Mutations in a minibinder against a HEPN domain-containing protein

The target is a HEPN domain-containing protein, or possibly one domain of it.

Target sequence: MKRQHKEESLRWFTQAKDEFEDADELRKRGRFYLALFHFQQATEKVLKAYLYLRVESVEVFLTHSISDLLESVLEIDPDFKEVIQAKKLDKYYILTRYPNGLPGGVPSRFFDDPKEAEEAMLLARNVVELVERKIAVNGN

The site is largely helical, with hydrophobic and aromatic side chains among charged ones. The binder has 91 residues and meets it mainly through helices 1 and 2.

Starting binder: GESLAEKAYEKHLAFLGNASLMLFEFALEKGADLAEVIREFFKAFYNNGPKEEAEVFAEAAKEIVEKYKDKLGEQKEELEDLVKEMEEELQ

Predicted complex (target, then binder):
């Protein structure tokens, strides 16, 4: 059981890290709306990958809130205090309600700030890197 | 599984409300056109999801308008009218 959870946790983490890297490429190309959306998604997913490795309860997966997920991981590992500011990414979850997410609409103009996108990138990156280190240690 | 679906939906609606409030607070901090933000996101919720999501979003918009009514300036009447319009569409 723990070995199956470890392998699935690593697979989920890898997929989420790839999503983060794709989001960063979108940010570099000026596609800030899409980058912000994927930074939130990647952060949610890497936290879930870590929780899947560490807990048996399915209830920890019943949220999309980075704040809720951070609360859960903090109960296990206080090092996640270093990344508590990533809860700010929760506001970007609302972007999931734009199924066509196309540039040029009002929401895209509102989220057209490269400094905002860079801050989101740093918040997401810090979580991805911390989870990567934690999965590597528990994977030994 | 289906045994957890109702709990997941309740958490989702609560989170959606909180995320909407965070968006509106952020819009005010940026000096964005709050009426435009509310109007466009409400259209998205109303057209693309279950009615309960649009209701939660509209309630969040109502809360923000009431909380900051003395700071809305020229948009106060427009925002109050927008909240009423959303409530009427949801009835």

Target Y93, I94, Y98, F110 and F111 offer packing surface, while K91, R97, D113 and E116 supply charges. All structures and shifts in binding are computed predictions, unchecked by experiment. Every mutation is in the binder, and each variant is built on and compared with the best design so far.

1. E40V leaves predicted affinity about level and is not kept. In helix 2, the glutamate lies against target V106 and P107, whereas valine meets L102. Binder F41 also trades target P107 for L102, so the packing changes may cancel.

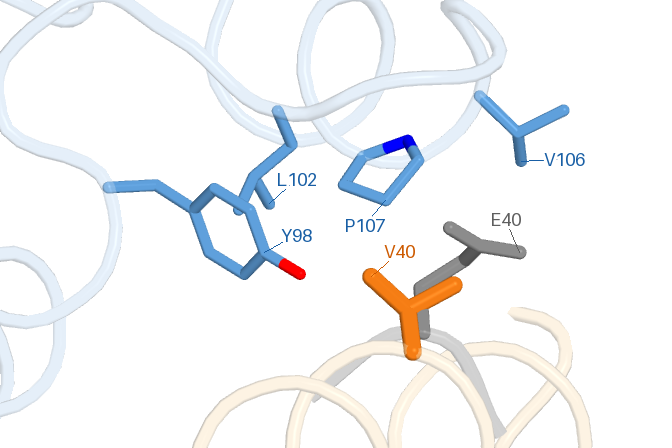
E40V near target L102, V106 and P107, with the old side chain gray, the new one orange and target residues blue. Here and below, any dashes link polar atoms that lie close in one sampled model; the text follows the consensus of the predictions, so the two can differ.

2. With K30I, predicted affinity falls. This helix 1 lysine forms a salt bridge with target E116 and a hydrogen bond to the F110 backbone. Isoleucine can make neither, which probably explains the loss, though the variant cannot be placed reliably on the target.

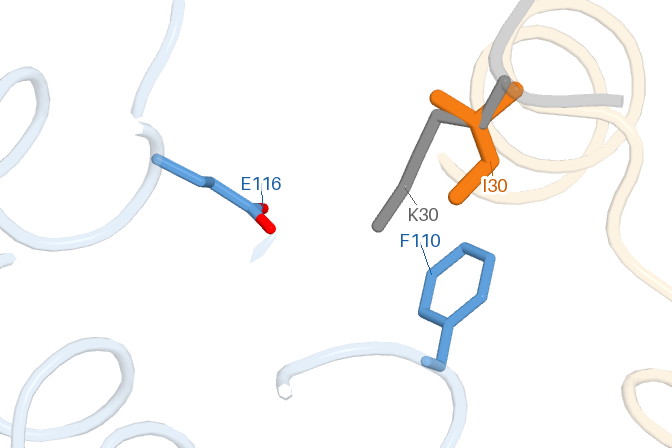
K30I beside target F110 and E116.

3. F26H raises predicted affinity sharply and is carried forward. Histidine preserves the packing of this helix 1 position against target K91 and E116 and adds a hydrogen bond to E116. A polar ring seems better suited to these charged neighbours. Binder L16 and A19 also gain contact with target Y93 and I94, respectively, while binder E36 loses its salt bridge to R109.

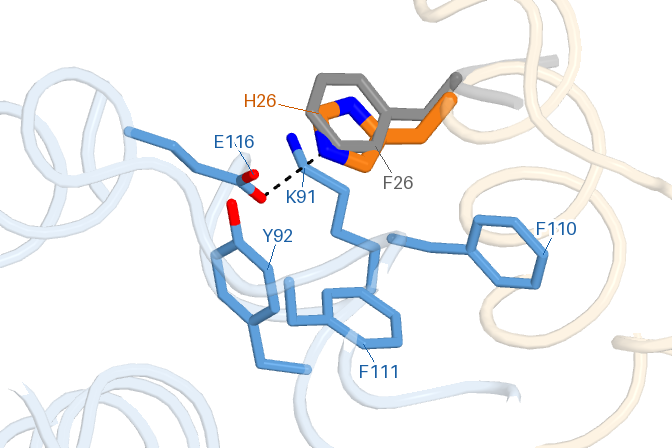
F26H among target K91, Y92, F110 and E116.

4. Predicted affinity falls steeply for F15V+K30A, and no dependable complex emerges. In helix 1, F15 normally rests against target H64, S65, D90 and Y93, while K30 pairs with D113 and E116. Losing the broad ring, the charge or both could be responsible.

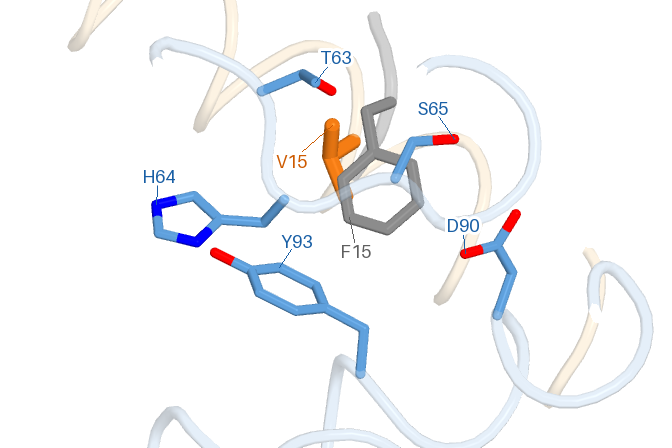
F15V with target H64, S65, D90 and Y93.

5. H12Y+H26D makes little difference to predicted affinity and is set aside. In helix 1, Y12 keeps target Y93 and also reaches H64. D26 forms a salt bridge with target K91, but gives up the hydrogen bond to E116 and puts a like charge near it. Gains and costs may offset each other.

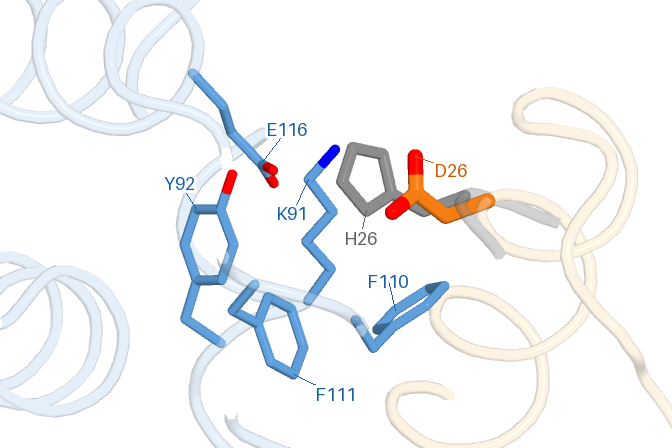
H26D near target K91 and E116.

6. A19N+F41W brings a large fall in predicted affinity, with no trustworthy bound arrangement. A19 ordinarily touches target I94, and F41 on helix 2 fits against I94, L95, Y98 and P107. Both replacements are larger, so crowding is plausible, but neither can be singled out.

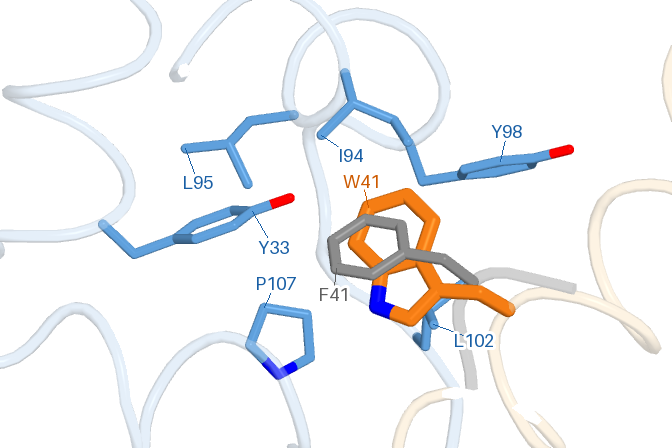
F41W among target I94, L95, Y98 and P107.

7. For L16I+H26N, predicted affinity falls. I16 in helix 1 contacts target Y93, as leucine does. N26 still hydrogen-bonds to target E116 but no longer packs against it. That may be the cost, although this pair alone cannot separate the mutations.

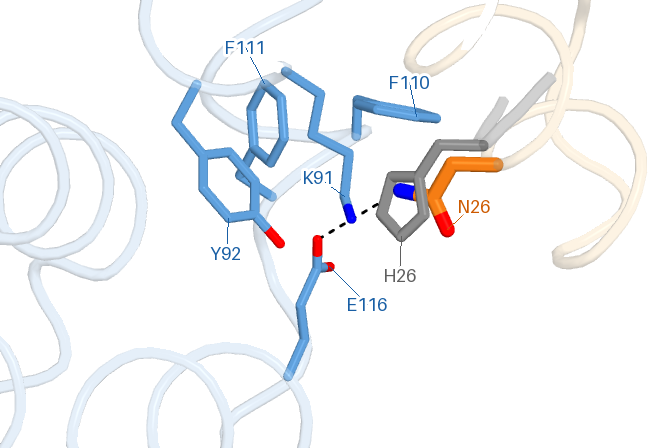
H26N with target K91, F111 and E116.

8. A19Y lowers predicted affinity sharply. Alanine sits directly against target I94, and a tyrosine ring probably finds too little room there. The variant's placement is too uncertain to confirm a clash.

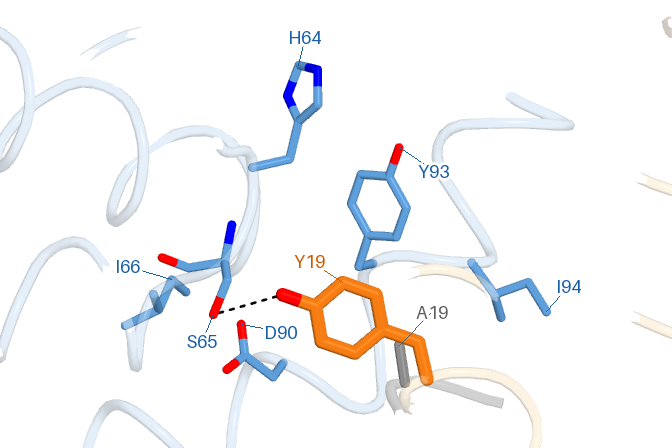
A19Y near target D90, Y93 and I94.

9. Predicted affinity falls with L16W. Tryptophan extends beyond target Y93 to I94 and R97, but binder L4, A19 and L23 lose their respective contacts with E59, I94 and F111. The bulky ring may gain local packing at the expense of how helix 1 sits.

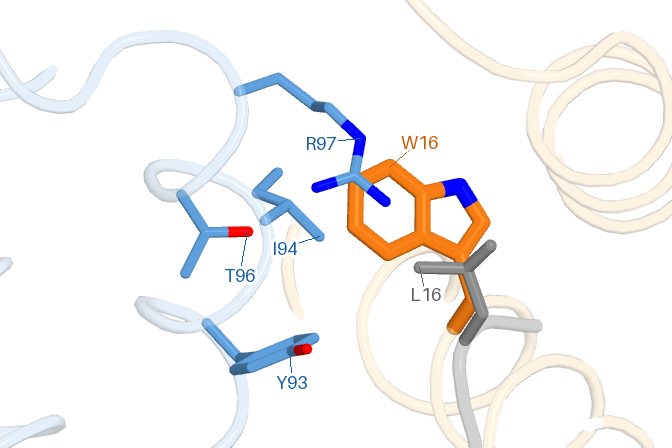
L16W beside target Y93, I94 and R97.

10. S20I lowers predicted affinity. This helix 1 serine only grazes target I94. Isoleucine packs against it, but binder A19 loses I94, L16 loses Y93 and M22 loses K88, suggesting that the added bulk displaces its neighbours.

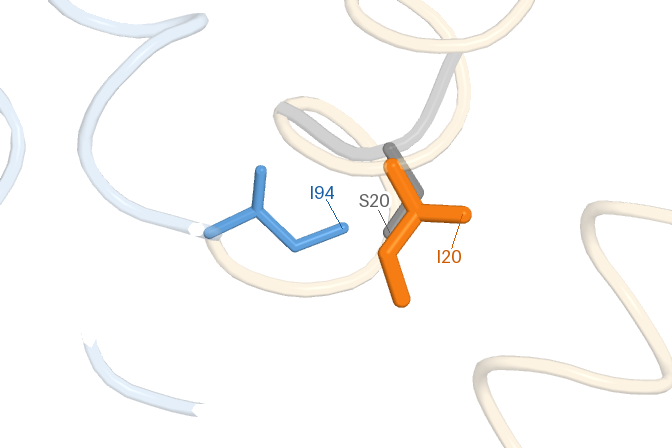
S20I next to target I94.

11. With E53D in helix 3, predicted affinity falls. Either acid forms a salt bridge with target R97, and contacts along helix 1 are both gained and lost. The shorter reach may matter, but the contacts give no clear explanation.

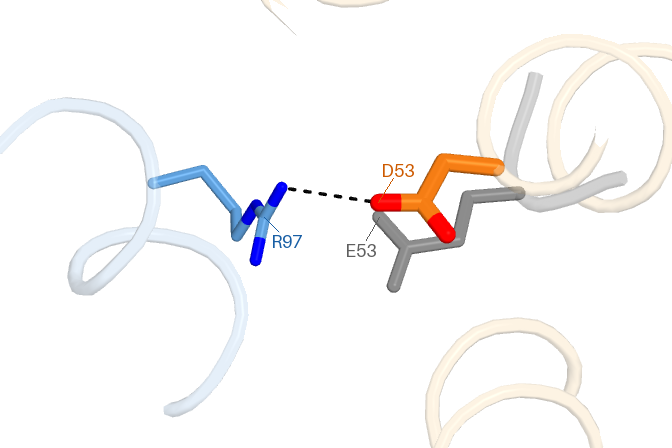
E53D with target R97.

12. L16I raises predicted affinity and joins F26H in the best design so far. Both isomers lie against target Y93, and binder L23 loses its contact with F111, so the contacts do not account for the gain. The result does point to H26N as the liability in variant 7.

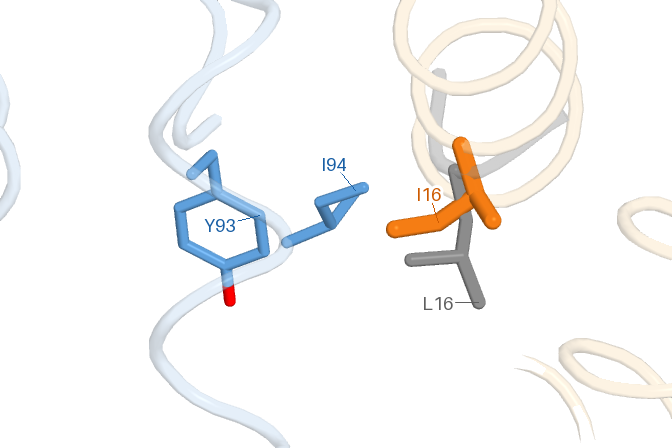
L16I beside target Y93 and I94.

13. Predicted affinity falls for H26N+N48D. N26 retains target K91 and the hydrogen bond to E116, but lacks histidine's packing on F110 and E116. In helix 2, N48 hydrogen-bonds to the target R97 backbone and touches P99, whereas D48 finds no lasting partner. Either loss could contribute.

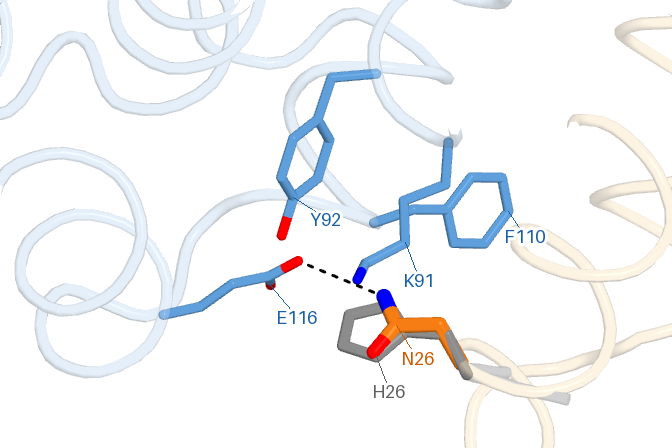
H26N among target K91, F110 and E116.

14. With H12Y+G49A, predicted affinity rises, and both mutations are kept. Y12 holds on to target Y93 while adding packing on H64 and a hydrogen bond to R97. A49 merely brushes R97, though replacing glycine may stiffen its loop. Tyrosine makes the more visible change, but its share is not isolated.

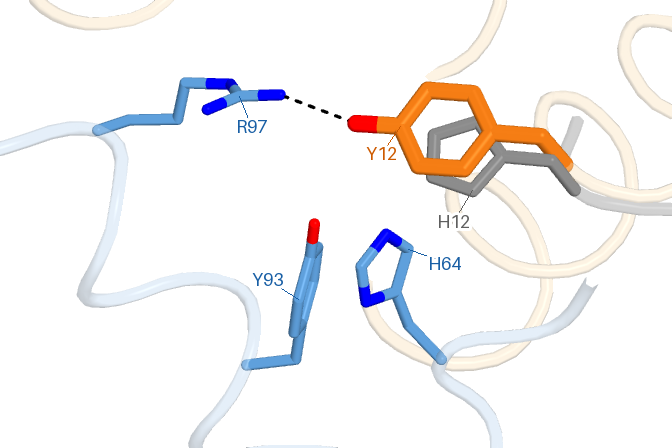
H12Y with target H64, Y93 and R97.

15. A19E causes a steep fall in predicted affinity and leaves the binding geometry unresolved. A longer, charged side chain replaces the methyl group against hydrophobic target I94. Together with the asparagine and tyrosine variants, this suggests a size limit at position 19.

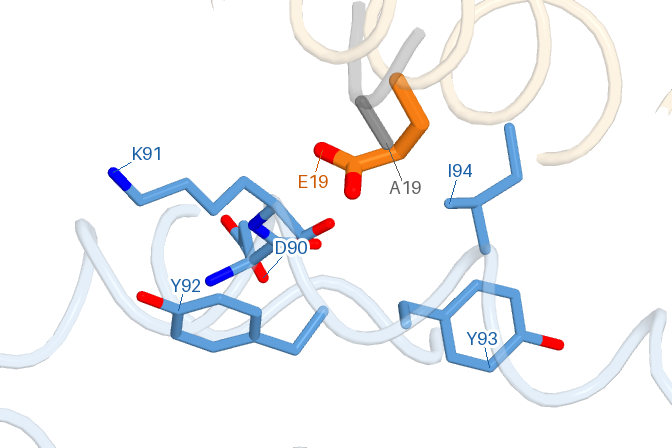
A19E near target D90, K91 and I94.

16. Predicted affinity rises with A27F, which is retained. Alanine at this helix 1 position has no consistent target partner, while phenylalanine reaches F110 and F111, so aromatic packing is the likely benefit. Nearby, binder K30 exchanges its bonds to target E116 and the F110 backbone for a salt bridge with D113.

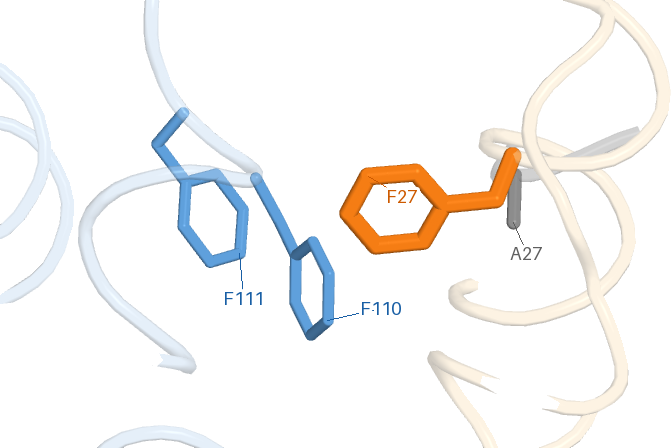
A27F beside target F110 and F111.

The best design overall carries H12Y+L16I+F26H+A27F+G49A. Its predicted affinity is far above that of the start, and its interface is modelled with confidence.

Final binder: GESLAEKAYEKYLAFIGNASLMLFEHFLEKGADLAEVIREFFKAFYNNAPKEEAEVFAEAAKEIVEKYKDKLGEQKEELEDLVKEMEEELQ

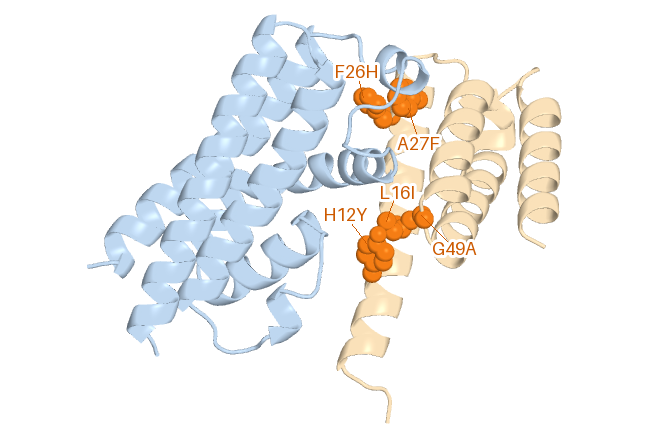
The final complex, with the target pale blue, the binder pale orange and side chains that differ from the start as orange spheres.

Against this target, the predictions favor a closely fitted hydrophobic face. Binder Y12, F15 and I16 gather around target Y93, while A19, L23, F41 and F45 cover I94. An aromatic ring at binder position 27 extends the packing to target F110 and F111. Support for L23 and F45 comes from contacts alone, and positions 12, 15 and 41 are varied only in pairs.

Among polar residues, the predictions favor histidine at binder position 26, which both packs against and hydrogen-bonds to target E116. They also favor lysine at 30 near target D113 and E116, and glutamate over aspartate at 53 opposite R97. They disfavor enlarging A19, adding bulk with W16 or I20, and replacing H26 with asparagine. A larger side chain appears useful where it reaches available surface, as at 27, and costly where helix 1 already lies close to target I94.